Nanobody replacements against a YcfA family protein

The target is a YcfA family protein from Enterobacterales: MIFYKLIPLKYREVVRALANLGFEMKPKKGTSHEQWIKKEDGHKWVVTVDKSHAPFSRDLIKSMAKQAGMSAKRFHSLCKGTISCDEVLADGLSRD

The starting nanobody, numbered sequentially along its chain, is: DVQLVESGGGLVQAGGSLRLSCAASGFIFELYDLYWGRQAPGKGREWVSGISGFDTPKAYASSVKGRFTISRDNAKNTLYLQMNNLKPEDTALYYCARGVWLLGKSTKVYWGQGTQVTVSS

Folding the sequences together gives this model.
Amino acid sequence: MIFYKLIPLKYREVVRALANLGFEMKPKKGTSHEQWIKKEDGHKWVVTVDKSHAPFSRDLIKSMAKQAGMSAKRFHSLCKGTISCDEVLADGLSRD
Amino acid sequence: DVQLVESGGGLVQAGGSLRLSCAASGFIFELYDLYWGRQAPGKGREWVSGISGFDTPKAYASSVKGRFTISRDNAKNTLYLQMNNLKPEDTALYYCARGVWLLGKSTKVYWGQGTQVTVSS
Repeated sequence: MIFYKLIPLKYREVVRALANLGFEMKPKKGTSHEQWIKKEDGHKWVVTVDKSHAPFSRDLIKSMAKQAGMSAKRFHSLCKGTISCDEVLADGLSRD
Repeated sequence: DVQLVESGGGLVQAGGSLRLSCAASGFIFELYDLYWGRQAPGKGREWVSGISGFDTPKAYASSVKGRFTISRDNAKNTLYLQMNNLKPEDTALYYCARGVWLLGKSTKVYWGQGTQVTVSS
């Protein structure tokens, strides 16, 4: 059994990952709560982000990851990830 | 609508320099990872450089590392590529790009129209 300790995520790290995953923030007024929405293949994904709770700890990371349709480990890795030619650009340059 | 408009290309002698610009609109610029790609005559499209959103690092293809510098100005919604010590093999149509990571297999890429760079020997 492997123990994982998730380093807290900054607000900017979360919203960068959501934007690059294709989520768009719904306009809001006067609140720290945000809805990040993606519609794909007839399915709607909604990730709730509360800026006032950043840096986000383990439970909030797990919640946002579930809302984004992925594991907490994968979500955290994407938020902390650096840009990589081999992973992202190869997919982005492939023919349809 | 996402729009990416490249400029700054031209004809330059080997050893020279050019600075490419990419004016972006239709999205929150600072959030997105951005890229430069190129396509040389008779060759496939290749990645040149990338820069992540916010305070994340830059990446370069080995063929341009040390000669090209990617940068961005979030206040002006503009991506740059400084190209120094240009070689004839750098001749290509240069594109800026915004990628979107998809759940699953592929990344969707928004491309600009490109700007031509021609390096004479």

All structures and binding outcomes described here are computed predictions, not measurements.

What happens when the nanobody's CDR3 loop takes the replacement valine 109 to serine?

Predicted binding is weaker, so the starting nanobody remains the working design. Val109 only brushes the target's Gly92, and the smaller, polar serine sits just as loosely against the target's Asp91. The nanobody shifts on the target, but such faint contacts do not explain the loss.

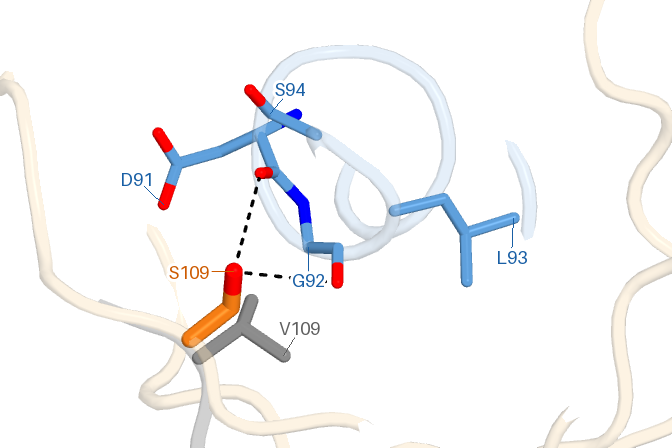
Valine 109 to serine, with the old side chain in gray, the new one in orange, and target residues Asp91, Gly92, Leu93 and Ser94 in blue. Each close-up shows one of several predicted models, with close polar atoms joined by dashes; the text goes by what most predictions agree on, which may be fewer bonds.

How does tryptophan 101 to isoleucine, also in CDR3, fare?

It is disfavored by the calculation and dropped. Trp101 spreads over the target's Asn20, Leu21, Leu78 and Val88, and its backbone hydrogen bonds to that of Asn20. Isoleucine keeps the bond but rests only against Leu21. In this design, covering less of that largely hydrophobic patch is the likely cost.

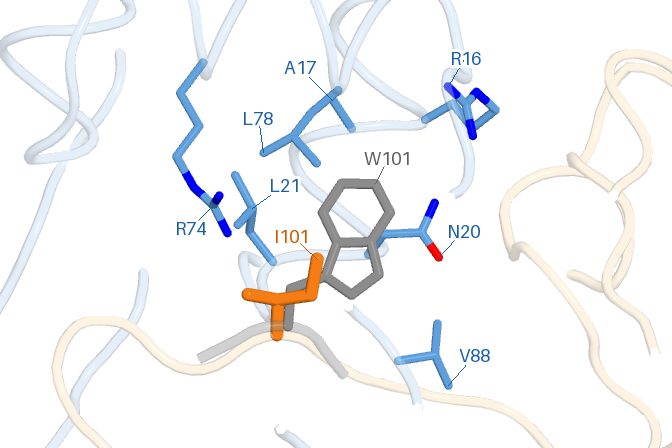
Tryptophan 101 to isoleucine, with the target's Asn20, Leu21, Leu78 and Val88.

What about aspartate 33 to glutamine in CDR1, together with valine 100 to glycine in CDR3?

The pair is predicted to diminish binding greatly and is not kept. Asp33 forms a salt bridge with the target's Arg16 and a backbone hydrogen bond to its Asn20, while Val100 skims target residues 20 to 22. The variant cannot be placed reliably. Losing the charge pair or loosening CDR3 with glycine could each be responsible.

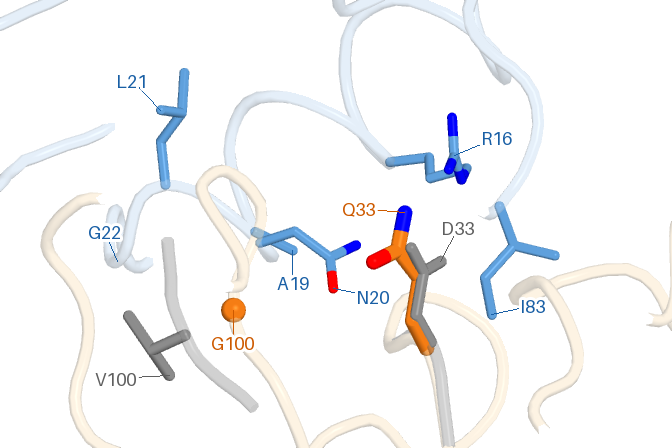
Aspartate 33 to glutamine and valine 100 to glycine, overlaid on the earlier pose, with the target's Arg16, Asn20 and Gly22.

What does lysine 105 to phenylalanine do in CDR3?

It is predicted to destabilize the complex, so lysine stays. Lys105 has no lasting partner, whereas the aromatic ring settles against the target's Leu21. The nanobody shifts, bringing its Ala59 against the target's Ile83, but Trp101 loses both Leu21 and its backbone bond to the target's Asn20. The new contact seems to displace more useful ones.

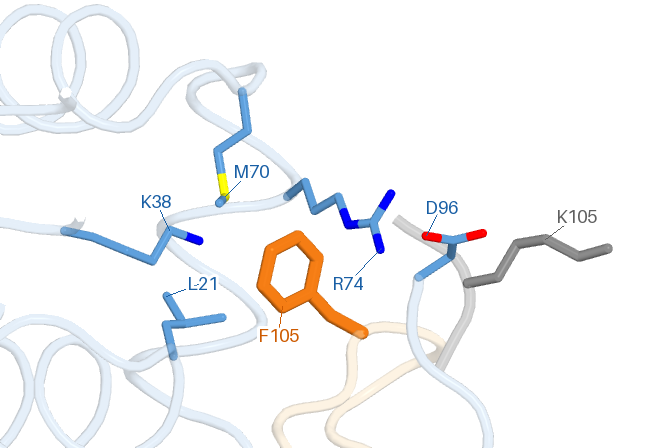
Lysine 105 to phenylalanine, with the old binder overlaid on the new pose near the target's Leu21, Met70 and Arg74.

How do alanine 59 to serine in CDR2 and tryptophan 101 to tyrosine perform together?

They are computed to be unfavorable, and neither is adopted. Ser59 sits more firmly against the target's Ile83 than alanine does, and the nanobody's Tyr35 gains the target's Leu89. Tyr101 keeps the backbone bond and the target's Leu21 and Val88, but no longer lies against its Asn20 or Leu78. The smaller ring may be the cause, though this round cannot separate the replacements.

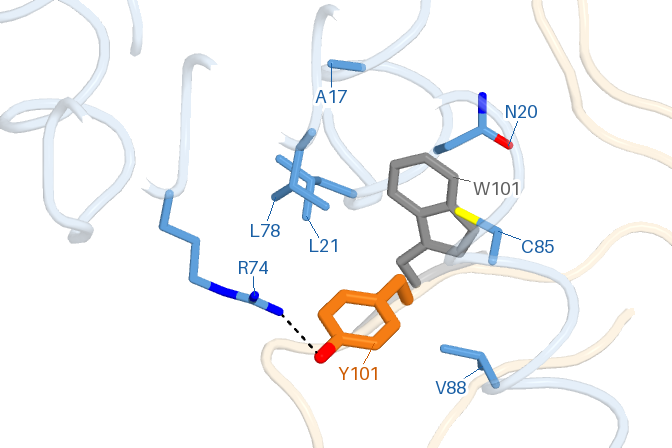
Tryptophan 101 to tyrosine, with the target's Asn20, Leu21, Leu78 and Val88.

What comes of isoleucine 51 to leucine in CDR2 with lysine 105 to histidine?

Predicted binding is essentially unchanged, and the working design stands. Either residue at 51 only grazes the target's Ile83. His105 leans on the target's Arg74 and hydrogen bonds to it, while CDR1 gains contacts with the target's Ala19, Asn20 and Trp36. Why these additions bring no net benefit is unclear.

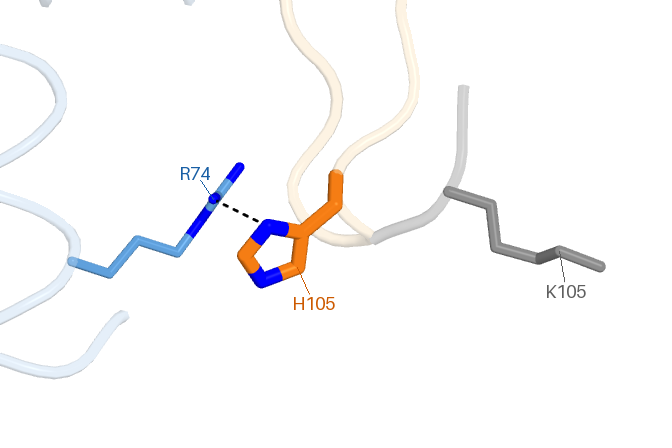
Lysine 105 to histidine, with the old binder overlaid on the new pose beside the target's Arg74.

What is the effect of proline 57 to glutamate in CDR2 with valine 100 to isoleucine?

The pair is predicted to boost binding, and both enter the working design. Like proline, Glu57 lies against the target's Thr82, but it adds a hydrogen bond to the backbone of neighboring Ile83, which the nanobody's Ala59 now also presses against. Ile100 touches the target as lightly as valine does. A closer fit to this target loop is a plausible reason, although neither replacement is tested alone.

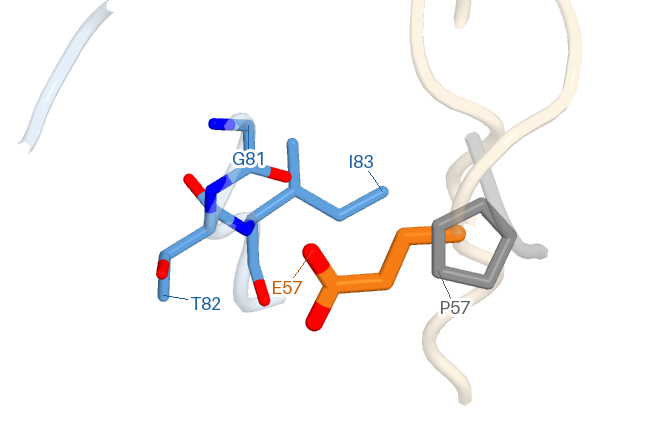
Proline 57 to glutamate, with the target's Gly81, Thr82 and Ile83.

What if phenylalanine 54 to aspartate in CDR2 is combined with tryptophan 101 to isoleucine?

Predicted binding is far weaker, and both are discarded. Phe54 lies along a target helix at Arg12, Val15 and Arg16, and Trp101 in the working design covers the target's Ala17, Asn20, Leu21 and Leu78. No trustworthy arrangement emerges for the variant, perhaps because both aromatic surfaces disappear at once.

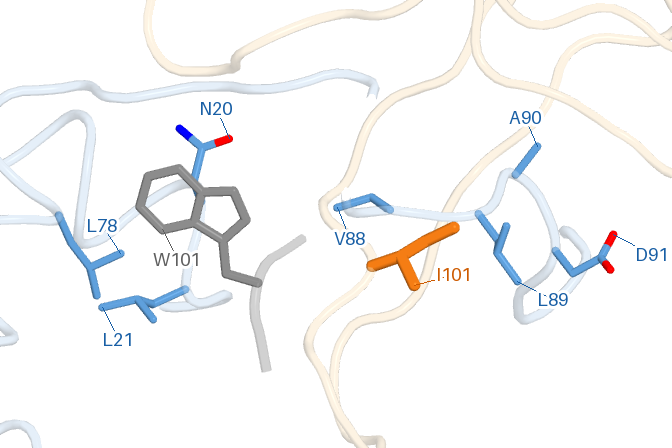
Tryptophan 101 to isoleucine, overlaid on the earlier pose, with the target's Asn20, Leu21 and Leu78.

And phenylalanine 54 to glutamate with leucine 102 to phenylalanine in CDR3?

The calculation strongly disfavors this pair, which is also left behind. Leu102 only skirts the target's Lys38 and Glu40, and the variant's contacts are too uncertain to read. Glutamate might seem suited to the target's Arg12 and Arg16, but it probably cannot replace a ring lying over their hydrocarbon stems and Val15. The bulkier residue at 102 may contribute too.

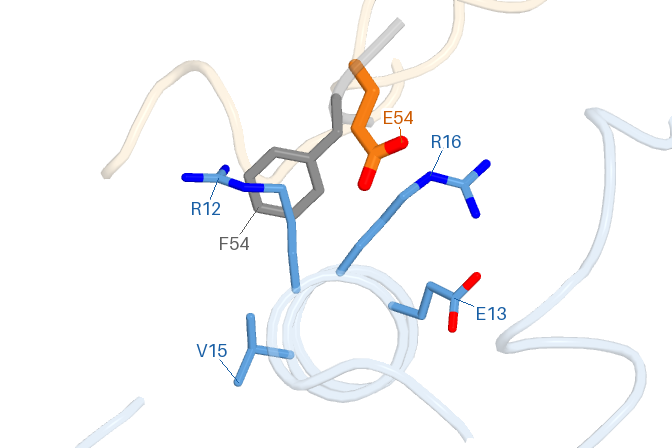
Phenylalanine 54 to glutamate, with the target's Arg12, Glu13, Val15 and Arg16.

How does tryptophan 101 to isoleucine behave alone in the current working design?

It is predicted to diminish binding, so tryptophan remains. The nanobody moves, and Ile101 meets the target's Gly92 instead of the patch around Leu21, giving up the backbone bond to Asn20. The nanobody's Leu103 also loses the target's Trp45. In this setting, the large ring appears to help hold CDR3 in place.

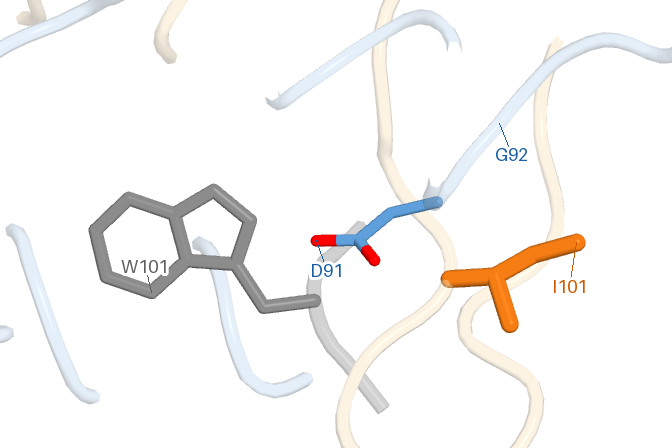
Tryptophan 101 to isoleucine, with the old binder overlaid on the new pose near the target's Asp91 and Gly92.

What follows from glycine 50 to isoleucine in CDR2 with leucine 103 to threonine in CDR3?

The combination is computed to be unfavorable and is set aside. Ile50 firms up glycine's faint contact with the target's Cys85, but the binding geometry shifts, and the nanobody's framework Trp47 loses the target's Cys85 and Val88. The shorter, polar Thr103 gives up leucine's contact with the target's Trp45. Crowding at 50, lost hydrophobic contact at 103, or both could account for this.

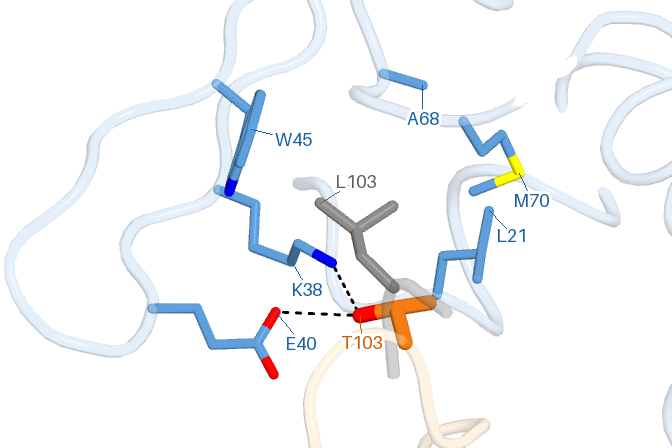
Leucine 103 to threonine, with the target's Lys38, Glu40 and Trp45.

Where do phenylalanine 54 to aspartate and glutamate 57 to glutamine lead?

They are predicted to destabilize the complex severely and are not retained. One removes the ring from the target's Arg12, Val15 and Arg16, while the other neutralizes the residue beside its Thr82 and Ile83. With no dependable model of the variant, the more drastic change at 54 is only a suspect.

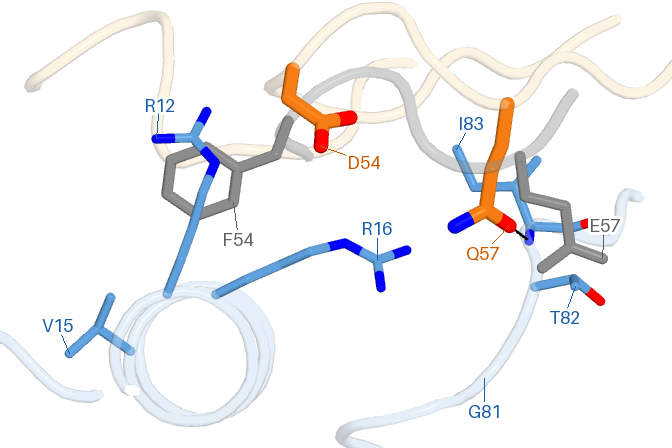
Glutamate 57 to glutamine and phenylalanine 54 to aspartate, with the target's Arg12, Arg16, Thr82 and Ile83.

What happens with glycine 53 to lysine in CDR2?

Predicted binding becomes much weaker, so glycine stays. Gly53 lies just within reach of the target's Arg16, and the variant finds no convincing placement. A long, positive side chain could crowd the helix, repel its arginines or distort the loop carrying the nanobody's Phe54.

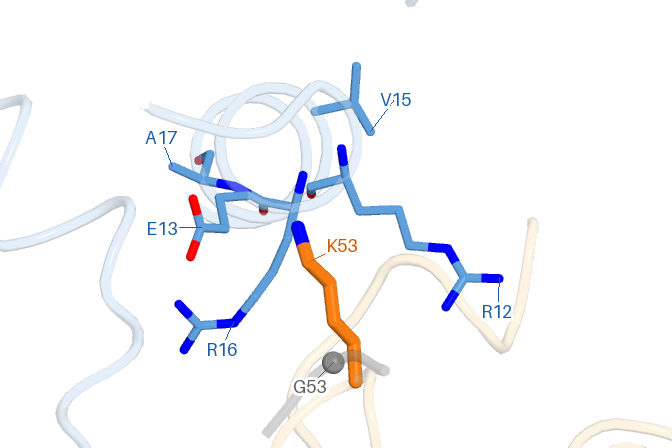
Glycine 53 to lysine, overlaid on the earlier pose, with the target's Arg12, Glu13 and Arg16.

What does phenylalanine 54 to aspartate do by itself?

It is strongly disfavored by the calculation, and the working design is unchanged. The new contacts again cannot be assigned, but this round shows that the replacement is enough for a large predicted loss. The surface formed by the target's Arg12, Val15 and Arg16 apparently suits a broad nonpolar ring far better than a small opposite charge.

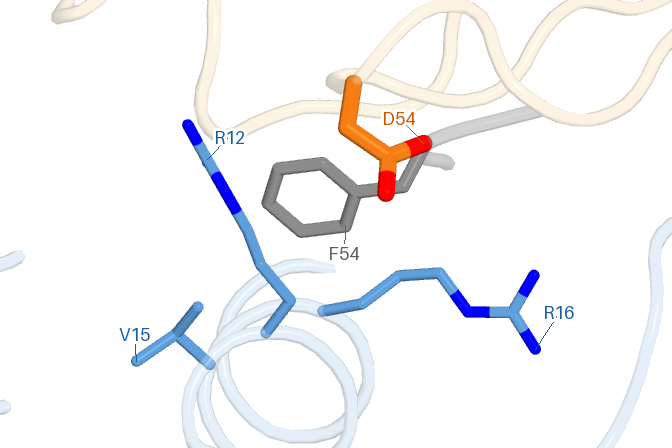
Phenylalanine 54 to aspartate, with the target's Arg12, Val15 and Arg16.

How does glycine 53 to aspartate compare?

It is computed to be highly unfavorable and is dropped. An acid might pair with the target's Arg16, which glycine grazes, yet no reliable complex results. Since both charges fare badly at 53, the likelier explanation is a lack of room or a backbone shape that needs glycine.

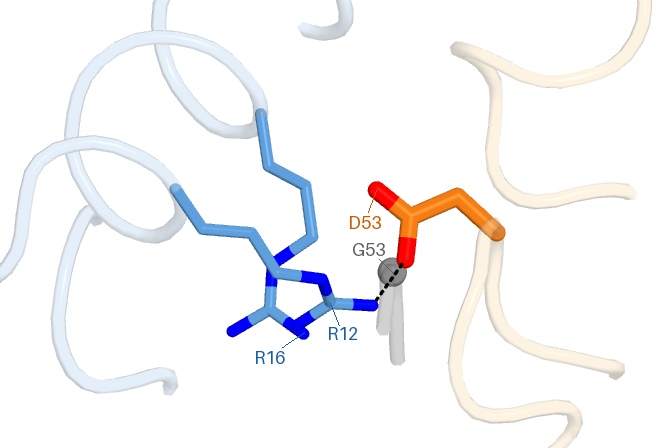
Glycine 53 to aspartate, with the target's Arg12 and Arg16.

What about serine 52 to glycine in CDR2 alongside tryptophan 101 to isoleucine?

Predicted binding is weaker, and neither carries forward. Ser52 rests against the target's Ile83, which glycine hardly reaches. Ile101 holds none of tryptophan's contacts around the target's Asn20 and Leu21, and the nanobody's Trp47 loses a hydrogen bond to the backbone of the target's Val88. Both smaller residues may loosen the fit.

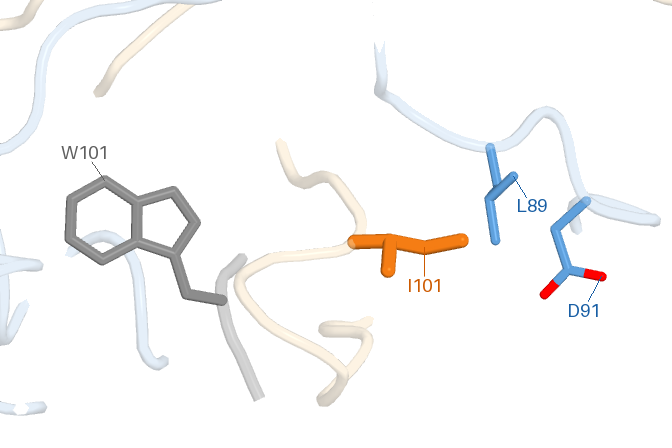
Tryptophan 101 to isoleucine, with the old binder overlaid on the new pose near the target's Leu89 and Asp91.

How does lysine 105 to glycine fare?

It is predicted to stabilize the complex and joins the working design. Where lysine has no consistent partner, the glycine backbone hydrogen bonds to the target's Ser94. The nanobody's Leu102 and Leu103 gain backbone hydrogen bonds to the target's Arg74 and Glu40, respectively, although its Trp47 loses the target's Val88. Glycine's flexibility may let CDR3 settle in a way that lysine, phenylalanine and histidine do not.

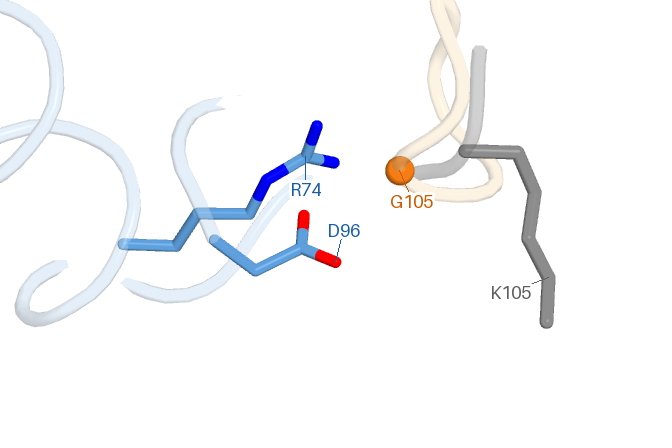
Lysine 105 to glycine, with the target's Arg74 and Asp96.

What results from isoleucine 51 to tyrosine with leucine 102 to glutamate?

The calculation disfavors the pair, so it is not kept. Position 51 remains at the edge of the target's Ile83. Glu102 preserves the backbone bond to the target's Arg74 but brings a negative charge close to its Glu40, and the nanobody's Leu103 loses its hold on that residue. Repulsion is a reasonable inference, though the tyrosine cannot be excluded.

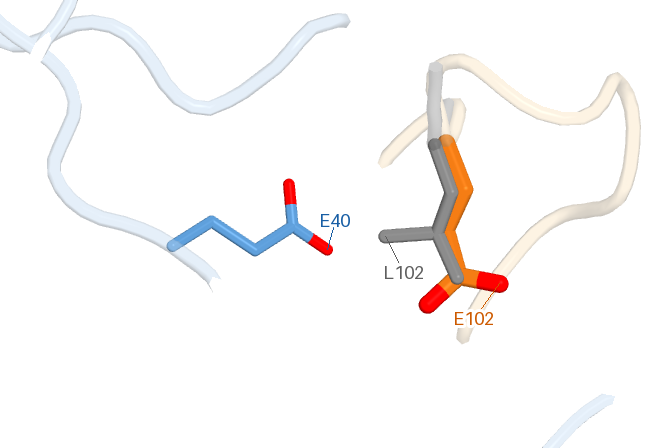
Leucine 102 to glutamate, with the target's Glu40.

What if tyrosine 32 to valine in CDR1 accompanies tryptophan 101 to isoleucine?

Together they are favored by the calculation, and both are kept. Val32 retains tyrosine's contact with the target's Ala19. Ile101 covers less than tryptophan but keeps the target's Leu21 and the backbone bond to its Asn20. Elsewhere, the nanobody's Arg98 gains a hydrogen bond to the Ala19 backbone, and its Glu57 and Leu102 close against the target's Ile83 and Glu40, respectively. Every earlier variant with Ile101 is disfavored, so context seems to matter: Val32, the inherited Gly105 or both may let the loops fit differently.

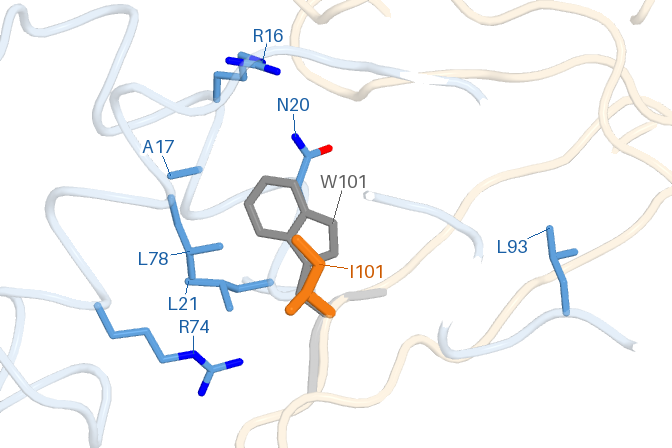
Tryptophan 101 to isoleucine, with the target's Ala17, Asn20, Leu21 and Leu78.

Which design comes out best overall?

It combines tyrosine 32 to valine, proline 57 to glutamate, valine 100 to isoleucine, tryptophan 101 to isoleucine and lysine 105 to glycine. Its predicted binding is far stronger than that of the starting nanobody, and its interface is modelled with confidence.

Its sequence is: DVQLVESGGGLVQAGGSLRLSCAASGFIFELVDLYWGRQAPGKGREWVSGISGFDTEKAYASSVKGRFTISRDNAKNTLYLQMNNLKPEDTALYYCARGIILLGGSTKVYWGQGTQVTVSS

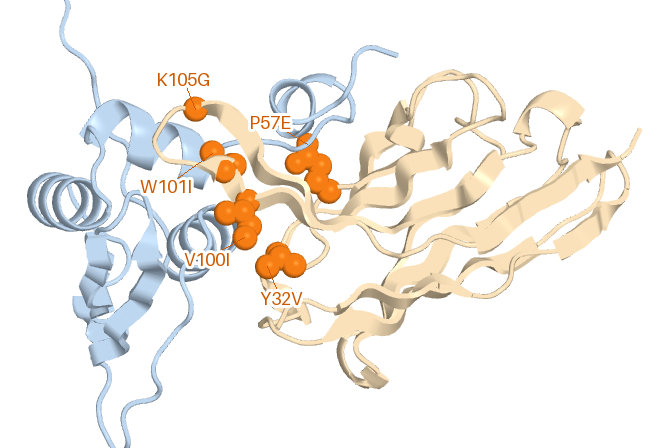
The whole final complex, with the target in pale blue, the nanobody in pale orange and side chains that differ from the start as orange spheres.

What does this target want from a binder?

Along the target helix spanning Arg12 to Leu21, the predictions favor a binder with an aromatic ring at 54 and glycine at 53. The best design also keeps Asp33 paired with the target's Arg16, and sets nonpolar Leu31 and Val32 against its Ala19. Binder position 101 supplies a backbone hydrogen bond to the target's Asn20 and a hydrophobic side chain for its Leu21. Tryptophan is preferred there in the earlier designs, and isoleucine is favored only in company with Val32 and Gly105.

Around that helix, the favored designs lay Trp47, Ser52, Glu57 and Ala59 along the target loop from Thr82 to Cys85, with the benefit of Glu57 seen only together with Ile100. In CDR3, the predictions favor glycine at 105 and leucines at 102 and 103, which engage the target's Glu40, Trp45 and Arg74.

The predictions argue most strongly against an acid at binder position 54 or a charged side chain at 53, however inviting the target's arginines look for an acid. They also disfavor phenylalanine at 105 and serine at 109. Paired replacements suggest, less certainly, avoiding the loss of the charge at 33, bulk at 50, a small polar residue at 103, and an acid at 102 beside the target's Glu40.